# Substitutions in a minibinder against an archaeal AIG2-like protein

The surface covered by the binder was a mostly helical patch of methionine, phenylalanine and leucine side chains, mixed with small residues and a few charged ones. It belongs to the target, a gamma-glutamylcyclotransferase AIG2-like domain-containing protein from unclassified Euryarchaeota. The 78-residue minibinder lay against it with helices 2 and 3.

Target sequence: MPTTKDGLQKMLEFFLYGMMRASDALGNTPLFLRSIEEEGLRKFMGVNMPRFHATDDAVQACRAYTAEVDAEGLFDGSDTSFRGTDDALVGEIGSDCIYRRVCTLRHDEGLPVHCIRAFALEEMLRIRLDEEYDWKLERFGVPCRISFRKGAWK

Starting binder: MEKVTEEDAEALINRVKAKYPPKSEDAILLYKALLPATLVLGDVVQKHGIDVTKEEFLKKVQEQFNMAIKLFMEEEEN

The two are predicted to dock like this:
């Protein structure tokens, strides 16, 4: 059968699943995902977001990045939200995440769910704000909830 | 680790194909994506000094790609 939109999405899902399982077998999936995002995100942002407006506000940076990725047609940004709390930046990602199937397969197999979007946001924050955040998947669900911490929030 | 060459990656992909021959254009496309994926994985191993031999690397990657392709093809059958 010729390749379809559903076929391309399925191919992406199993390509990513295969790469992540290979990374697991090599012993450090977070390192591999960070390395991939460091190279890939810098290139993506340089080509597609040359005028992405920098802010001092990490919440606004995450929102702006998400809007740009949505404008590129990669996912529906309306299903993703960010807010600040006393000590963290919190993101919620709905079930329309393009990686949802990969994360579900990993979760069902008892493997750690390594949120690819969180790694991308972490690298974006390093690029735009020169700030190091540690993220944590607080909940894999509908929605997924992630948190980013760098000590006291402003 | 010794550098993973294009020839190494091609041989790995051909061994996966021998076990799971592609039966669709989507499977052919997936195999085409997995070849550069092998090279990227090798580059990350070298960049960060991960303690694995090239023989062990190729064996481990092949095993995981076998599983991913098997699941993909089972999805195509259903």

All structures and effects on binding were computed rather than measured, with each outcome reflecting how a structure prediction model rated the interface. Every step modified the baseline, meaning the best design up to that point.

## Step 1: D26A and A33L

On binder helix 2, Asp26 rested against target Gly7, and Ala33 against target Phe15. Computed binding went up, and the variant became the baseline. Leu33 reached target Met11 as well as Phe15, while Ala26 only grazed the surface. The larger leucine probably filled hydrophobic space, though removing the aspartate's charge may also have helped.

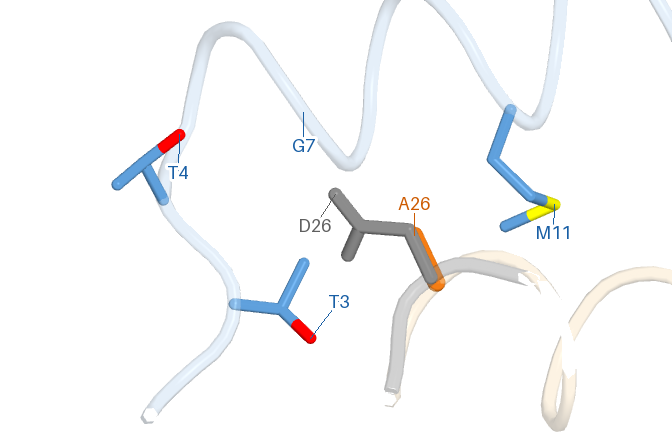
D26A near target Thr3, Gly7 and Met11, with the old side chain gray, the new one orange and target residues blue. Throughout, dashed lines are the polar contacts of just the one model drawn; some don't hold up in repeat predictions, and the text doesn't count them.

## Step 2: L34M and A68V

Binder Leu34 contacted target Phe15, while Ala68 skimmed target Phe14, Tyr17 and Gly18. The variant was predicted to bind far worse and was dropped. No reliable pose emerged, but a branched valine may have crowded the target helix.

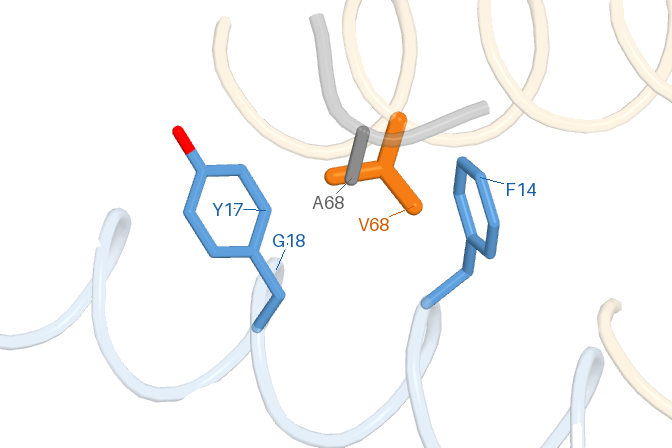
A68V beside target Phe14, Tyr17 and Gly18.

## Step 3: L29Y and F72D

Binder Leu29 and Phe72 both touched target Met11, and Phe72 also met target Lys10 and Phe14. This pair was far inferior by the score. The binder could not be placed with confidence, possibly because aspartate brought a charge into nonpolar packing.

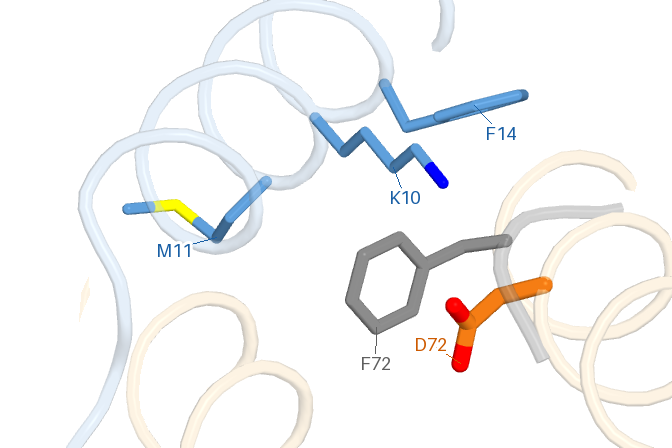
F72D overlaid on the baseline pose, with target Lys10, Met11 and Phe14.

## Step 4: L30F, Q64H and F72L

Binder Leu30 lay on target Met11 and Phe15, Gln64 on target Arg21, Ala22 and Ala25, and Phe72 on target Lys10, Met11 and Phe14. The combination was computed to be favorable, and all three were carried forward. Phe30 and Leu72 kept their predecessors' partners, while His64 lost target Ala25. An aromatic ring at position 30 may have fitted the methionine and phenylalanine more fully, but its effect was not isolated.

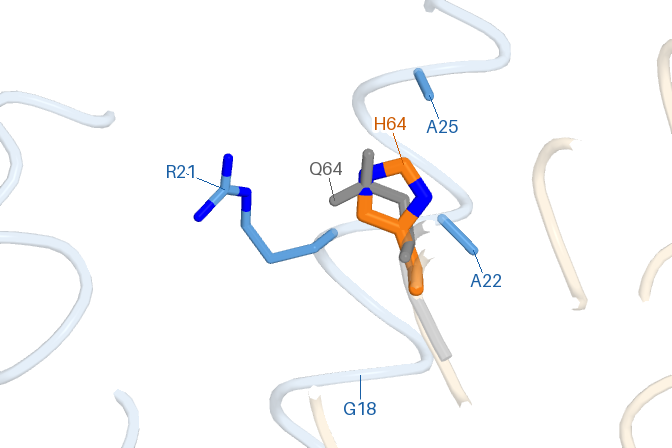
Q64H with target Arg21, Ala22 and Ala25.

## Step 5: L33D, K47Y and K60F

Binder Leu33 covered target Met11 and Phe15, Lys47 brushed target Glu39, and Lys60 hydrogen-bonded to the backbone of target Ala25. Computed binding fell sharply, so the baseline stood. There was no dependable pose; burying aspartate against hydrophobic side chains was a likely cost.

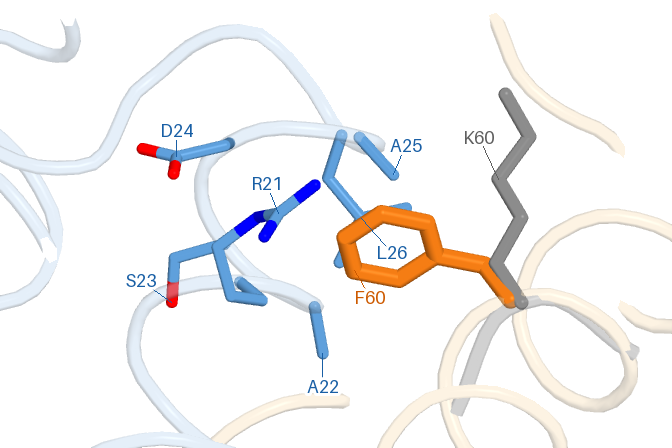
K60F overlaid on the baseline pose, beside target Arg21 through Leu26.

## Step 6: A26Q, V44S and L72V

Binder Ala26 touched target Met11, Val44 met target Phe32 and Ser35, and Leu72 met target Lys10, Met11 and Phe14. Predicted binding was essentially unchanged, and the substitutions were not kept. Gln26 added target Thr3 and Gly7, Ser44 hydrogen-bonded to target Asn28, and Val72 lost target Lys10. Gains and losses may have cancelled.

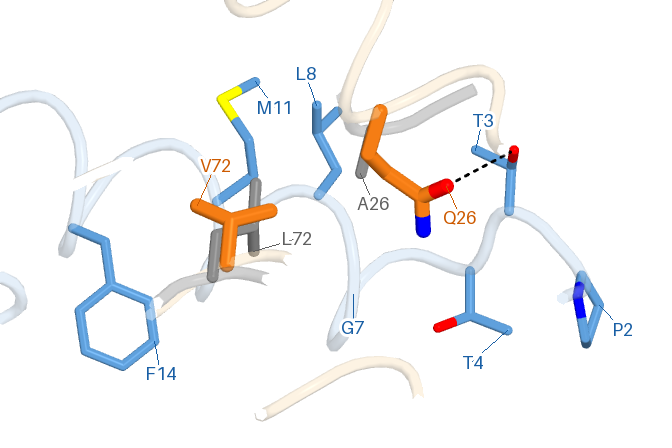
A26Q and L72V among target Thr3, Gly7, Met11 and Phe14.

## Step 7: F57I and F65Y

On binder helix 3, Phe57 leaned on target Leu26, and Phe65 on target Phe15, Gly18 and Met19. The result was expected to be a much weaker binder. Ile57 still met Leu26, but Tyr65 retained only Met19, suggesting that its hydroxyl fitted poorly in this nonpolar site.

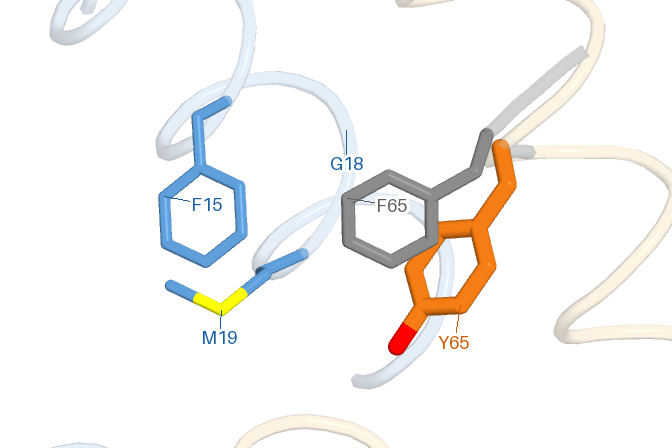
F65Y facing target Phe15, Gly18 and Met19.

## Step 8: E25M and L34M

Binder Glu25 contacted target Met1 and Thr3, and Leu34 sat against target Phe15. Computed binding went down, and neither was retained. Met25 kept only Thr3, and Met34 scarcely reached Phe15. Looser packing was a plausible cause.

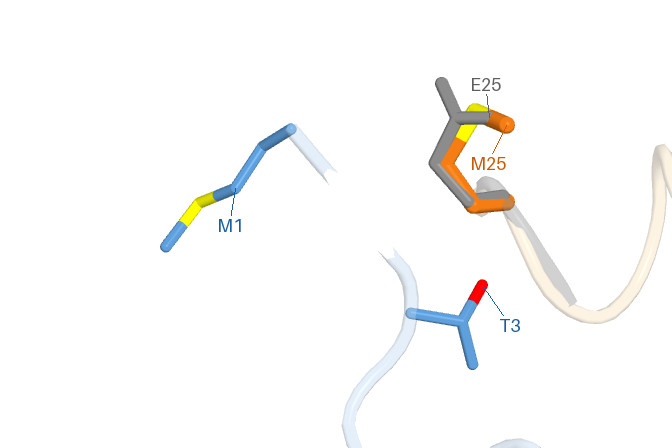
E25M next to target Met1 and Thr3.

## Step 9: F65M, L71M and L72F

Binder Phe65 faced target Phe15, Gly18 and Met19. Farther along helix 3, Leu71 touched target Phe14 and Tyr17, and Leu72 touched target Lys10, Met11 and Phe14. Superior by the score, this variant became the baseline. All three positions kept their partners, while binder Ala37 gained target Met19 and binder Leu41 gained target Leu26. The flexible methionines may have let the helices settle more snugly, although the restored Phe72 could share the credit.

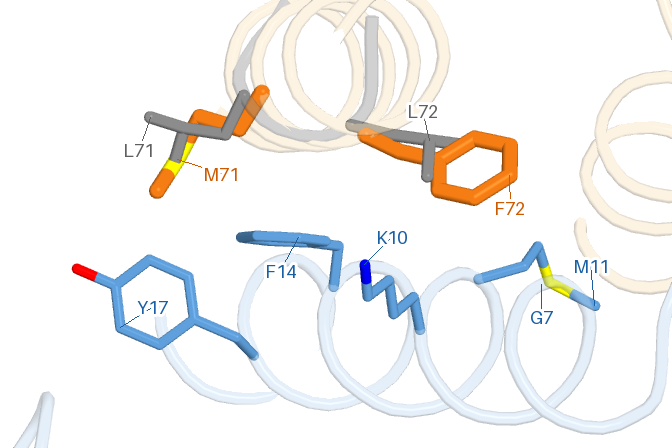
L72F and L71M with target Lys10, Met11, Phe14 and Tyr17.

## Step 10: V45I and F57W

Binder Val45 lightly touched target Leu26 and Asn28, and Phe57 pressed on the same leucine. The pair was computed to be strongly unfavorable. Both new residues contacted Leu26, but binder Leu41 and Lys60 lost it, so the extra bulk perhaps displaced its neighbors.

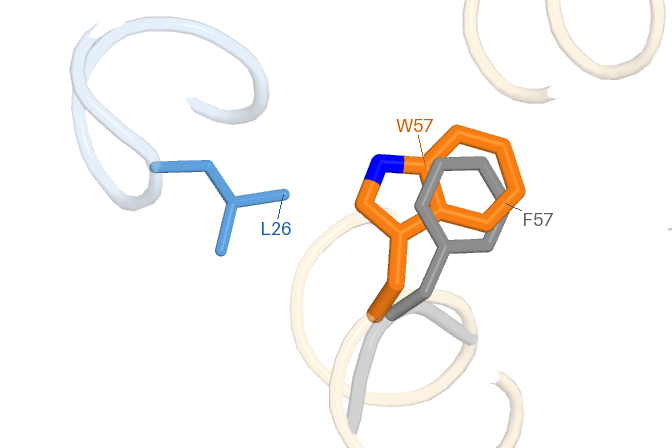
F57W beside target Leu26.

## Step 11: F30L and M65F

Binder Phe30 covered target Met11 and Phe15, and Met65 covered target Phe15, Gly18 and Met19. With both starting residues restored, the design was predicted to bind far worse and had no trustworthy pose. Both had served in earlier baselines, so their fit probably depended on the surrounding residues.

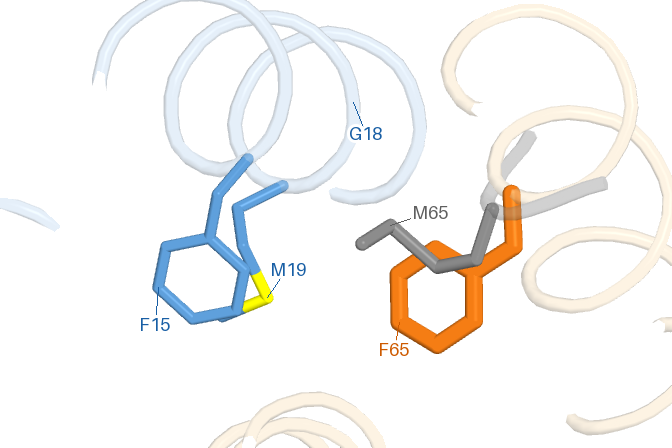
M65F with target Phe15, Gly18 and Met19.

## Step 12: L41F and V61A

Binder Leu41 spanned target Met19, Ser23, Leu26 and Phe32, while Val61 just reached target Ala22. Computed binding dropped steeply. Phe41 kept those partners and added Ala22, and Ala61 remained in light contact, so the contacts did not explain the loss.

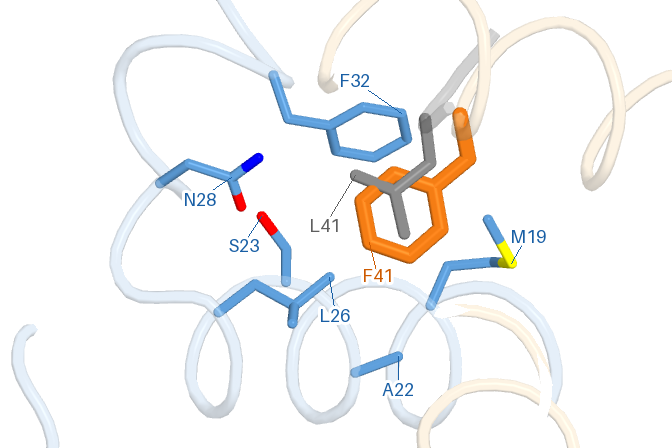
L41F among target Met19, Ala22, Ser23, Leu26 and Phe32.

## Step 13: F30V and H64M

Binder Phe30 lay against target Met11 and Phe15, and His64 against target Arg21 and Ala22. A much weaker binder was predicted, with no convincing placement. Valine may have been too short to replace the ring, and it is also a poor helix former.

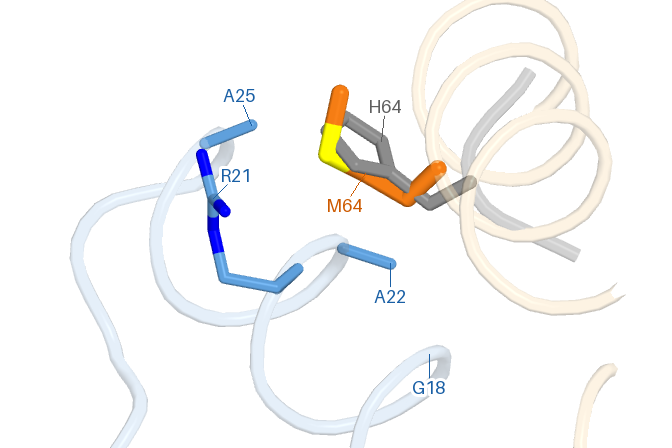
H64M near target Arg21, Ala22 and Ala25.

## Step 14: A37I, K60E and A68V

Binder Ala37 nestled against target Phe15 and Met19, Lys60 met target Ala25 and Leu26, and Ala68 grazed target Phe14 and Gly18. By the score, the variant was far inferior. Its pose was uncertain, but branched side chains may not have fitted where the alanines sat, echoing step 2.

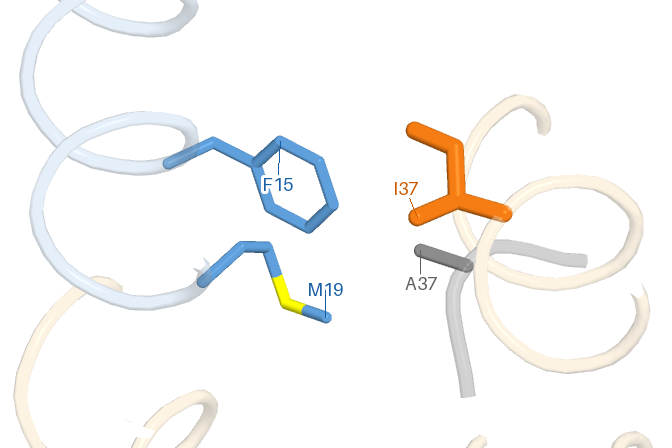
A37I facing target Phe15 and Met19.

## Step 15: L29I, V61A and F72P

Binder Leu29 touched target Met11, Val61 brushed target Ala22, and Phe72 contacted target Lys10, Met11 and Phe14. The set was computed to be highly unfavorable and gave no reliable complex. Proline, which lacks a backbone hydrogen-bond donor, probably disturbed helix 3.

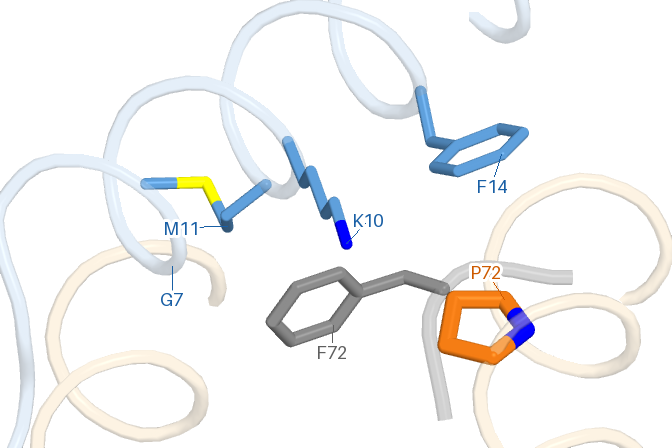
F72P overlaid on the baseline pose, near target Lys10, Met11 and Phe14.

## Step 16: A37K, V52Y and M71S

Binder Ala37 met target Phe15 and Met19, loop residue Val52 met target Leu26, and Met71 met target Phe14 and Tyr17. The variant was predicted to bind much worse. Tyr52 added a hydrogen bond to the backbone of target Ala25, but Lys37 lost Met19 and Ser71 lost Tyr17. Polar residues at those two hydrophobic sites likely outweighed the new bond.

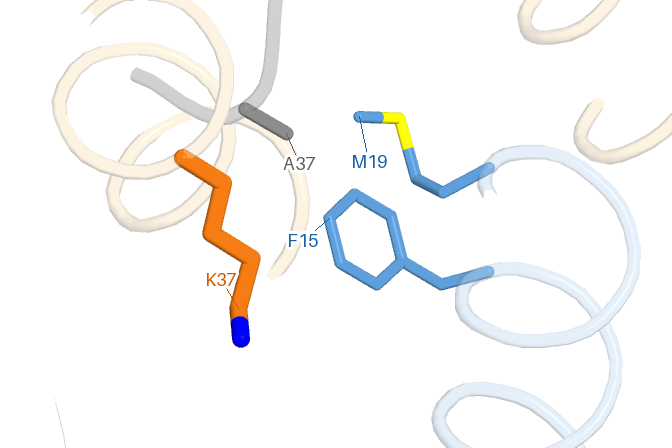
A37K beside target Phe15 and Met19.

## Step 17: A26L, V52I and E75L

Binder Ala26 touched target Met11 and made a backbone hydrogen bond to target Thr3, and Val52 contacted target Leu26. Binder Glu75 lay on target Phe14 and formed salt bridges with target Lys10 and Arg101. Computed binding went down. Leu26 of the binder shifted to target Gly7 and Leu8, Ile52 made only faint contact, and Leu75 could not form salt bridges. The lost polar interactions may explain the decline.

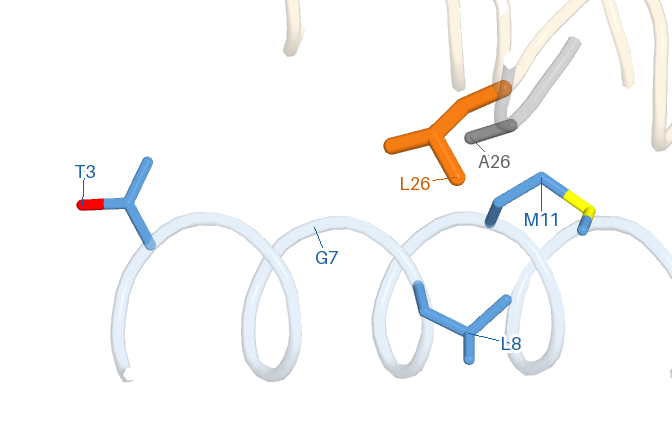
A26L with target Thr3, Gly7, Leu8 and Met11.

## The resulting design

The step 9 baseline was the best overall and was predicted to bind far better than the start. It carried D26A, L30F, A33L, Q64H, F65M and L71M.

Final binder: MEKVTEEDAEALINRVKAKYPPKSEAAILFYKLLLPATLVLGDVVQKHGIDVTKEEFLKKVQEHMNMAIKMFMEEEEN

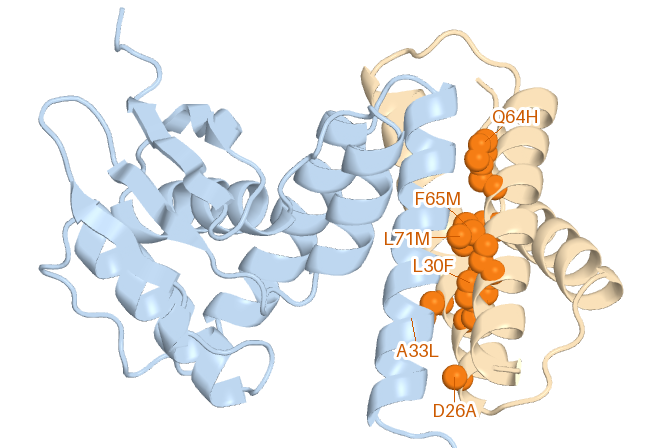
The whole complex, with the target pale blue, the binder pale orange and side chains that differ from the start as orange spheres.

## What this target wants from a binder

The predictions favored closely fitted hydrophobic cover, although substitutions always came in groups, so single-position preferences remain inferences. Over target Met11 and Phe15, they favored binder Phe30 with leucines at 29, 33 and 34. On helix 3, they favored Met65 over target Gly18 and Met19, and Met71 and Phe72 around target Phe14. Binder Leu41, Val52 and Phe57 surrounded target Leu26, while at the edge His64 lay by target Arg21 and an acidic residue at 75 paired with target Lys10 and Arg101.

The predictions also favored keeping alanine at binder positions 37 and 68. They went against variants with charges at 33, 37 or 72, tyrosine at 65, proline in helix 3, or extra bulk around target Leu26.